Redesigning a minibinder against a Dothideomycetes BRO1 domain-containing protein

The target was a BRO1 domain-containing protein from Dothideomycetes.

Target sequence: MQPPKQLSEADSRILTQVFDPESGPTKAEVIVDPFLPSDRQYHEEETVAKLRAREREAIVLIEQFEKEKPQTQSKADVFRAAVSILDGIVDQYPLYASARNNRAQLRRWMFGDRYMLCQPQIIAKPDRTSAGSAILEDLKSAVSWASPERSHDAVSPAQGKLLAQAYTQLAAVYYAAAKDLAMSKGAEVSVAEEIMDCSSDGLEEEASRLFYLGGLYRNEMAKALAVHTNPHAKLCGNIVKEAMRKEFASV

Starting minibinder: SKDIEMNDDQLLRLLNMIKEEIRVTKRRLKKAKKKGGSKEYIEKLERDISLLEKIYEKYEKQYNQ

This is the structural model for those sequences.
């Protein structure tokens, strides 16, 4: 089985840009081709347009709830209505990345990022644990279905925006978990299975990598966060990045 | 734009993350100056703060429009 080439190439571009600004984005930034299908998996544009309209219906529910003063519906009722729309889309179109990205964002809106993947044991809640797992699954799936086969392949404008959002969301979730784990000092926490073997520094390093990928797809805020959130960038991270840069340079 | 997402929520979440990183980095800078940290480390922290503040200001204006 081949190693994930896009992951390896993305790591190389990060190290090059951090350690050698002169090399710049020779191929670093994504190439956008407006003639590619808006969704990588479902190429019938009328079908995709209808799916986007259904997603809009879900988002409008949230926007109306937030604009209402005083609010006449509970947040939980609005959440259930909106997520039900997105569930219907994903059930019928399981490879449609946009709905998975939006469903993850909706769960983040409902539950927040903090104390989700790493919860204090005494206040741990099963629905937050379930939400965290669902968010990770949806975002990883969205990235998987939207990613080009090779990291240098062009993407459509919508595909690039989707990847920027999905990578940035995934990064933000890991970033929050890293902070929660660091604050716990390891005592009395319920840690999600998906991060059970990770240290706080490891989670922040993974968040930094994912922020870089969001930045590759033109999210400037993610690019800035990628540089700053790497815990090893202070001292030890330069050693690791230098070793990876030397490895790519010998090729 | 035909984009279907909670753009304002994502932008606000990223702004809050940048604001927190500015706060943390300023605290680290204060400690580094007090403990006599290396000149290179102090200068890096100052550059990090400056970059983050520029990005925060740019996108805070965009969010409030």
């Amino acid at each position: 089985m081949q190693p994930p080439k896009q992951l390896s190439e993305a790591d190389s571009r990060i190290l090059t840009q951090v350690f050698d600004p002169e090399s710049g984005p020779t191929k670093a930034e994504v190439i956008v081709d407006p003639f590619l299908p808006s969704d990588r998996q479902y190429h019938e544009e009328e079908t995709v347009a209808k799916l986007r309209a259904r997603e809009r219906e879900a988002i409008v529910l949230i926007e109306q709830f937030e604009k209402e003063k005083p609010q006449t519906q509970s947040k939980a009722d609005v959440f259930r209505a909106a997520v039900s729309i997105l569930d219907g889309i994903v059930d019928q179109y399981p490879l449609y990345a946009s709905a998975r990205n939006n469903r993850a964002q909706l769960r983040r809106w409902m539950f927040g990022d903090r104390y989700m993947l790493c919860q204090p044991q005494i206040i741990a809640k099963p629905d937050r644990t379930s939400a965290g797992s669902a968010i990770l699954e949806d975002l990883k799936s969205a990235v998987s279905w939207a990613s080009p086969e090779r990291s240098h392949d062009a993407v459509s404008p919508a595909q690039g925006k989707l990847l920027a959002q999905a990578y940035t969301q995934l990064a933000a979730v890991y970033y929050a978990a890293a902070k929660d784990l660091a604050m716990s000092k390891g005592a009395e926490v319920s840690v999600a299975e998906e991060i059970m073997d990770c240290s706080s520094d490891g989670l922040e390093e993974e968040a930094s990598r994912l922020f870089y990928l969001g930045g590759l797809y033109r999210n400037e805020m993610a690019k800035a966060l990628a540089v700053h959130t790497n815990p090893h960038a202070k001292l030890c991270g330069n050693i690791v990045k230098e070793a990876m840069r030397k490895e790519f340079a010998s090729v | 734009s035909k984009d279907i997402e909670m753009n304002d929520d994502q932008l606000l979440r990223l702004l809050n993350m940048i604001k927190e990183e500015i706060r943390v980095t300023k605290r680290r800078l204060k400690k580094a100056k007090k403990k006599g940290g290396s000149k290179e480390y102090i200068e890096k922290l100052e550059r990090d703060i400056s970059l983050l503040e520029k990005i925060y200001e740019k996108y805070e204006k965009q969010y409030n429009q």

All structures and binding effects described here were predicted by computer, and none was measured.

The first candidate carried D3S and E20Q, and it performed about as well as the starting design in silico. In the binder's opening loop, D3 had formed salt bridges with target R52 and K161, while the neutral serine found no lasting partner. Position 20, in the first helix, only grazed the target before and after. Those salt bridges appeared dispensable, and the starting design stayed.

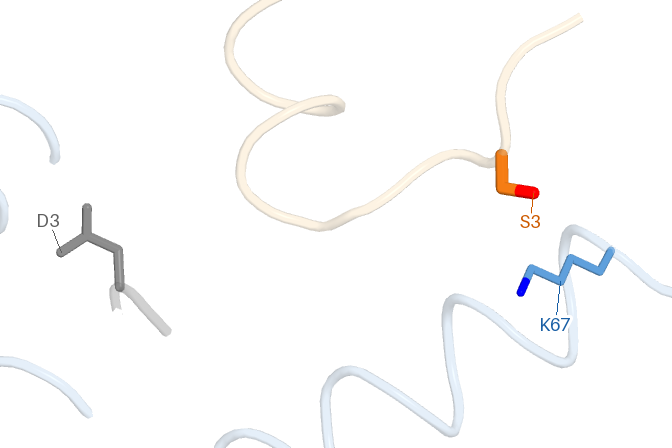
D3S near target K67, with the old binder laid onto the new pose, the old side chain in gray, the new one in orange and target residues in blue. In every panel, a dashed line is a polar contact in that particular model; only those that persist from model to model count as bonds in the text.

With L11R and E21A, both in the first helix, the predicted effect was negative. L11 had rested against target M221, and E21 had made a hydrogen bond to target Y175 and a salt bridge with K179. The candidate could not be placed reliably, so its contacts were unknown. Putting a charge beside methionine or removing the glutamate's bonds could each have hurt.

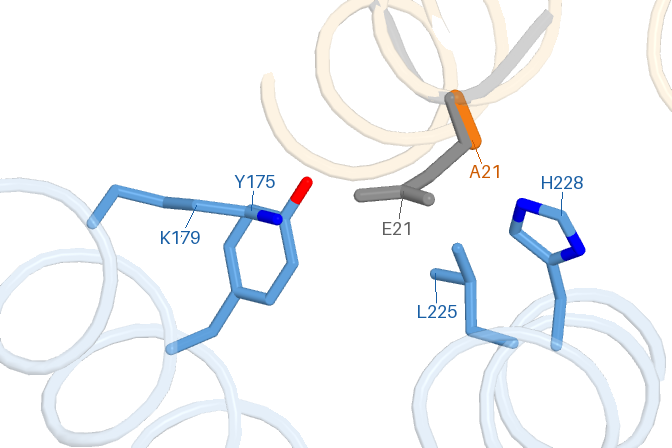
E21A laid onto the earlier design's pose, with target Y175, K179, L225 and H228.

Combining D9N and Q10E made no appreciable difference to the prediction. Binder Q10 had hydrogen-bonded to target Q105 and leaned against Q165, whereas glutamate formed a salt bridge with target R108 instead. Position 9 remained at the fringe of the interface. One polar interaction seemed to have been traded for another, and neither replacement was kept.

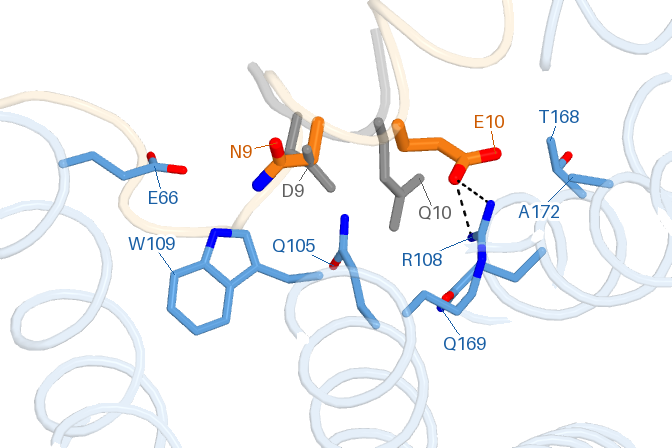
Q10E and D9N, with target residues including Q105, R108 and W109.

The candidate with E5R and K44R came out roughly level with the starting design, though its modelled placement was uncertain. Binder E5 had made a salt bridge with target K161 and a hydrogen bond to Q165, while K44, in the second helix, only brushed target K234. With no dependable new contacts, the tie said little about reversing the charge at position 5. The starting design was retained.

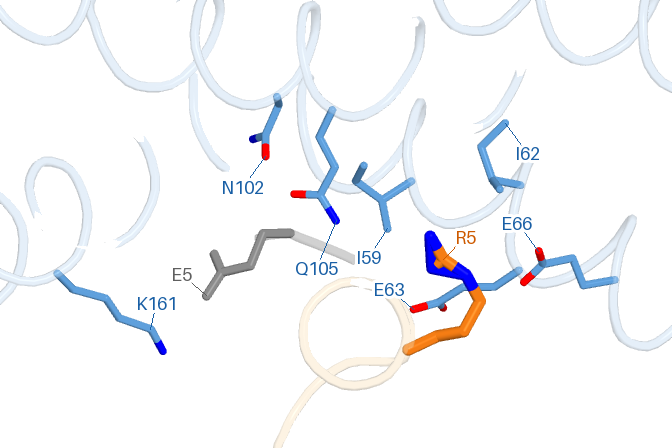
E5R laid onto the earlier design's pose, with target residues including E63, E66 and K161.

S1D together with N7E outperformed the starting design by a wide margin in silico. Binder S1 had lacked a stable partner, and N7 had only skimmed target K161 and Q165. Both new acidic side chains formed salt bridges with K161, so complementing that lysine's positive charge was a plausible source of the gain. The binder also settled differently, bringing its L51 against target A224 and V227 and losing the salt bridge from its R13 to target D113. This became the best design so far.

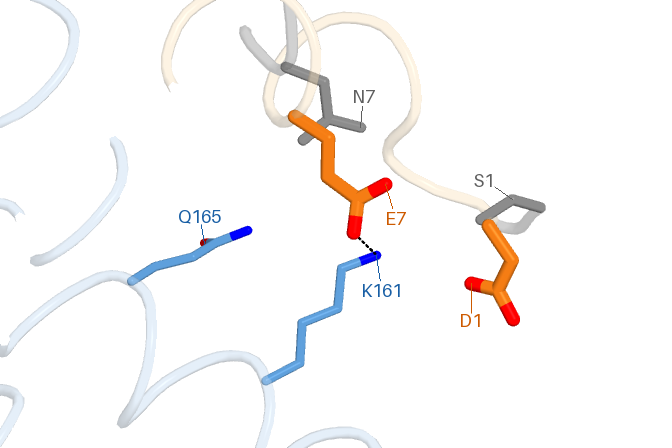
N7E and S1D, with target K161 and Q165.

Next came R13T, M17L and Y59F, which underperformed that design in silico. Binder R13 had lain along target R108 and W109 and hydrogen-bonded to the R108 backbone, but the short threonine hardly reached R108. Leucine at 17 stayed with target A172 and exchanged F211 and L225 for R114, Y175 and A176. Phenylalanine at 59 remained against target E220 and M221 without tyrosine's hydrogen bond. The binder moved too, and its E21 lost hydrogen bonds to target Y175 and H228. No single cause could be separated out, and the set was dropped.

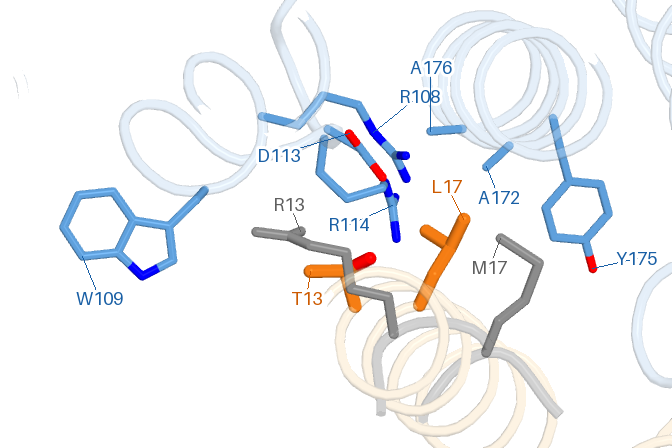
M17L and R13T, with target residues including R108, W109, A172 and Y175.

For R13W with E40P, the predicted effect was strongly negative, and no trustworthy complex emerged. Tryptophan may have been a poor substitute for the flexible arginine that reached the backbone of target R108. Binder E40 had no regular contact with the target, but proline lacks a backbone NH and could have disturbed the second helix.

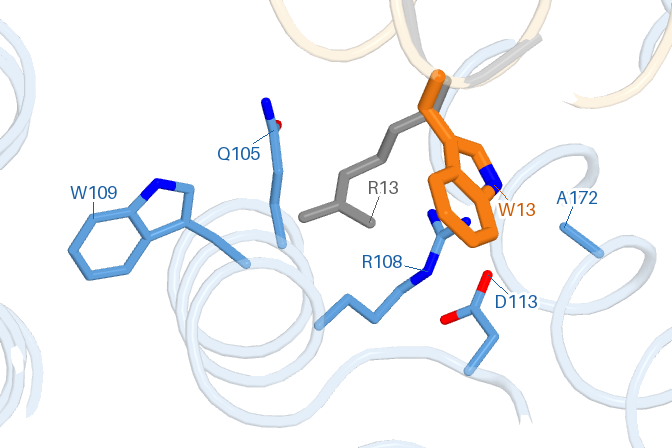
R13W laid onto the earlier design's pose, with target residues including R108, W109 and D113.

Three replacements in the second helix, E43T, K44M and R47L, also underperformed badly in silico. Binder K44 had rested against target A233, while methionine only grazed N238 in a repositioned complex. Positions 43 and 47 had no lasting target partners in either design, so the contacts did not explain a loss this large.

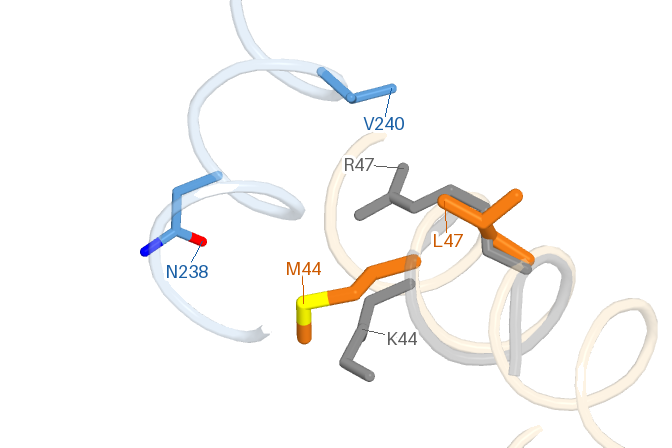
K44M and R47L, with the old binder laid onto the new pose, and target N238 and V240.

Pairing E5S with R13Q had a negative predicted effect. Serine sat against target E63, which binder E5 had only brushed. Glutamine at 13 hydrogen-bonded to target R108 but lacked arginine's close fit along R108 and W109. As the binder shifted, its E21 and D48 also lost hydrogen bonds to target H228. A hydrogen bond from position 13 was apparently not enough to offset these changes, and the best design so far stood.

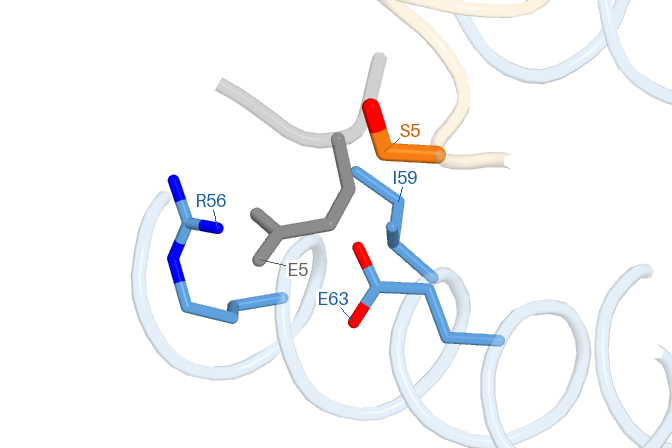
E5S, with target R56, I59 and E63.

A candidate combining Q10I, M17L and L51S strongly outperformed the best design so far in silico. Isoleucine at 10 gave up a hydrogen bond to target Q105 but nestled among Q105, Q165, T168 and Q169, whose carbon atoms can accommodate a nonpolar neighbor. Leucine at 17 again lay against target R114, A172, Y175 and A176. In the adjusted pose, binder L14 took over the contacts with target F211 and L225 that M17 had held. Serine at 51 traded contact with target A224 and V227 for a hydrogen bond to H228.

Binder E20 also gained a salt bridge with target R114, while E21 lost its hydrogen bonds to Y175 and H228. Better nonpolar packing along the first helix may have driven the gain, although no replacement could be credited alone. All three were carried forward.

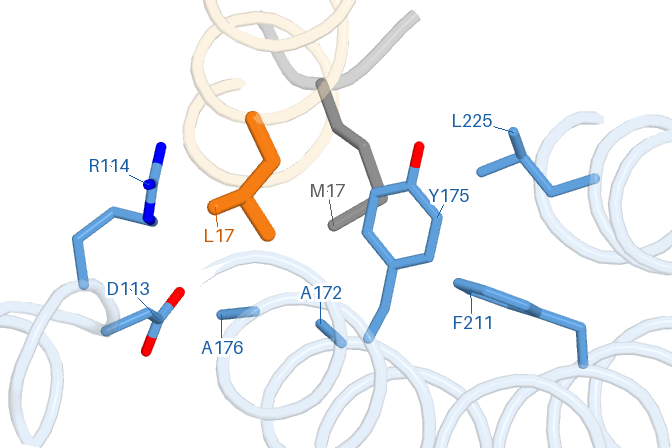
M17L, with target residues including R114, A172, Y175, A176, F211 and L225.

The predicted effect of I10V and E21R on this new design was severely negative, and the binder's position became uncertain. Valine offered one carbon less to fill the space by target Q105 and T168. Arginine put a positive charge where binder E21 had paired with target K179. Repulsion there was a reasonable suspicion, but the smaller valine could also have contributed.

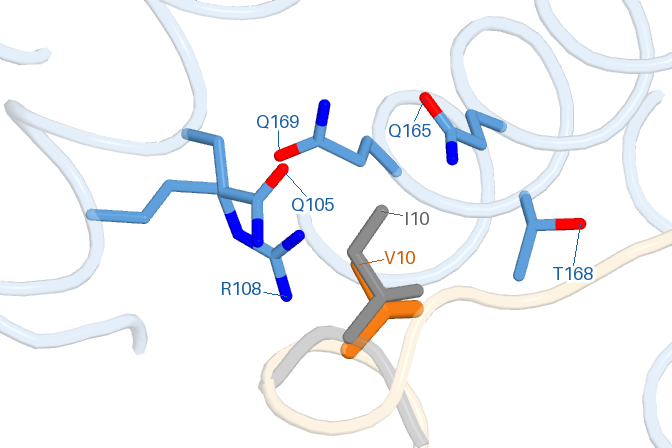
I10V laid onto the earlier design's pose, with target Q105, R108, Q165, T168 and Q169.

E7Y, D9E and L15K together underperformed by a large margin in silico. Tyrosine at 7 leaned against target Q165 but could not replace the salt bridge with K161. Lysine at 15 lost leucine's contact with target M221, and binder I55 parted from that methionine too. Position 9 went from slight contact to none that lasted. Both a charge pair and nonpolar packing had gone, and either could have mattered.

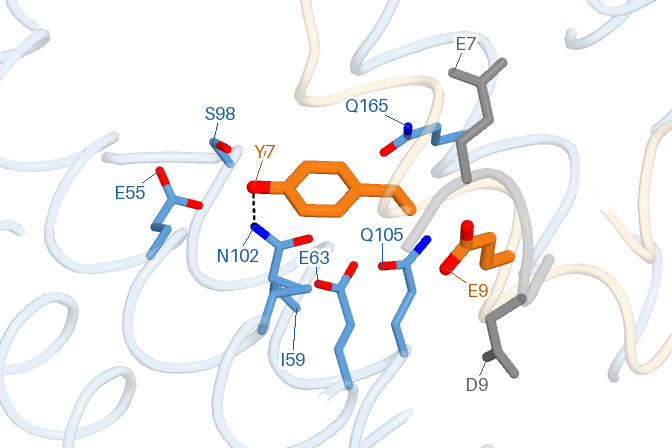
E7Y and D9E, with target residues including E63, Q105 and Q165.

With R13Y, I18L and D48Q, the predicted effect was again strongly negative. Tyrosine at 13 stayed against target R108 and W109 and kept a hydrogen bond to the W109 backbone, but lost the one to R108. Leucine at 18 met target M221 and L225 just as isoleucine had. Glutamine at 48 largely withdrew from target H228, and binder I55 lost contact with M221. These modest changes only partly accounted for the drop.

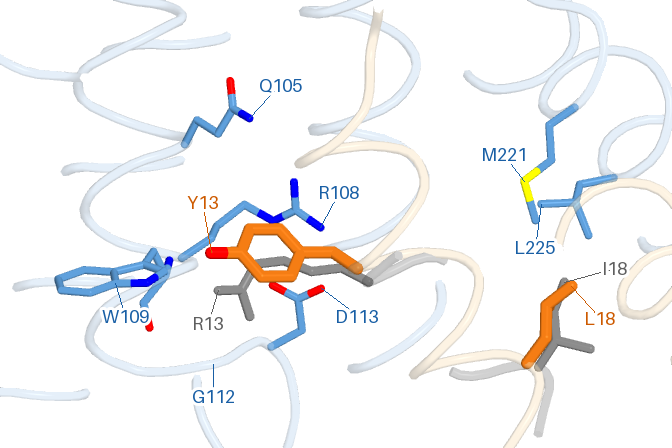
R13Y and I18L, with target residues including R108, W109, M221 and L225.

The combination of R13P, E20D and Y59F heavily underperformed in silico. Proline at 13 lost the hydrogen bonds to the backbone of target R108 and W109, and may have distorted the first helix. Aspartate at 20 preserved the salt bridge with target R114, and phenylalanine at 59 stayed against E220 and M221 without a hydrogen bond. Elsewhere, binder M6 lost its hydrogen bond with target Q105, and binder I18 and I55 left M221. Proline was the likeliest cause, though it was not tested alone. The best design so far was unchanged.

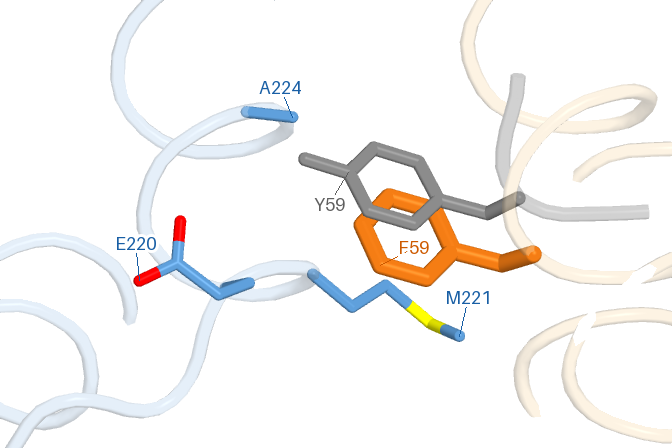
Y59F, with target E220, M221 and A224.

I18V with Y59F had a positive predicted effect. The smaller valine kept contact with target L225 but no longer reached M221. Phenylalanine gave up the hydrogen bond to the backbone of target E220 and lay against E220, M221 and now A224, a mostly nonpolar patch suited to a plain aromatic ring. Both replacements were kept. Y59F had also appeared in two underperforming candidates, so its effect either depended on its companions or had been outweighed by them.

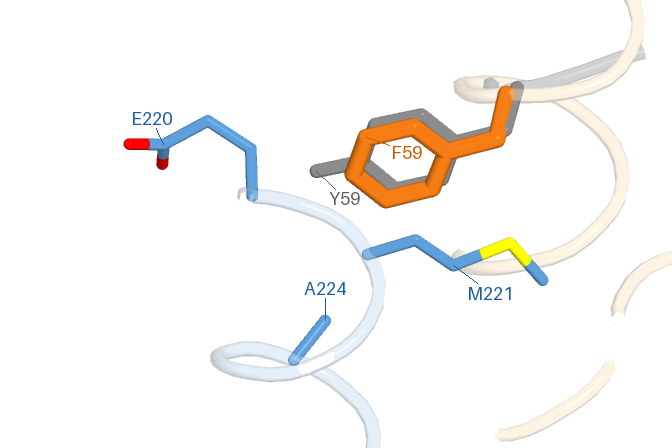
Y59F, with target E220, M221 and A224.

That candidate was the best overall, carrying S1D, N7E, Q10I, M17L, I18V, L51S and Y59F. It far outperformed the starting design in silico, and its interface was predicted with confidence.

Final sequence: DKDIEMEDDILLRLLNLVKEEIRVTKRRLKKAKKKGGSKEYIEKLERDISSLEKIYEKFEKQYNQ

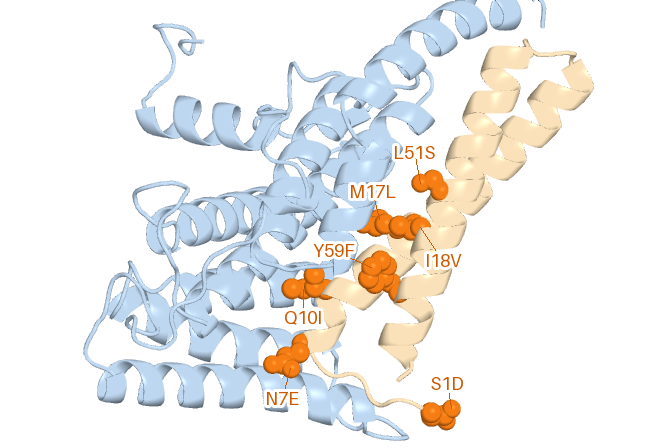
The whole final complex, with the target in pale blue, the binder in pale orange and side chains that differ from the start as orange spheres.

For this target, the predictions favored a largely nonpolar face on the binder's first helix. That meant M6 against target I59 and I62, isoleucine at 10 by Q105 and T168, leucines at 14 and 17 around A172, and L11, L15 and V18 over M221 and L225. The second helix completed the surface with I55 and F59 near target M221 and A224, while binder D48, S51 and L52 met H228.

Around that core, the predictions favored acidic side chains at binder positions 7 and 21, facing target K161 and K179, and arginine at 13 against target R108 and W109. Every candidate that replaced R13 or E21 underperformed in silico, as did those with proline in a helix, positive charge at binder positions 11 or 15, or several charges stripped from positions 43 to 47. These are the changes the predictions suggest avoiding, bearing in mind that each was tried only alongside other replacements.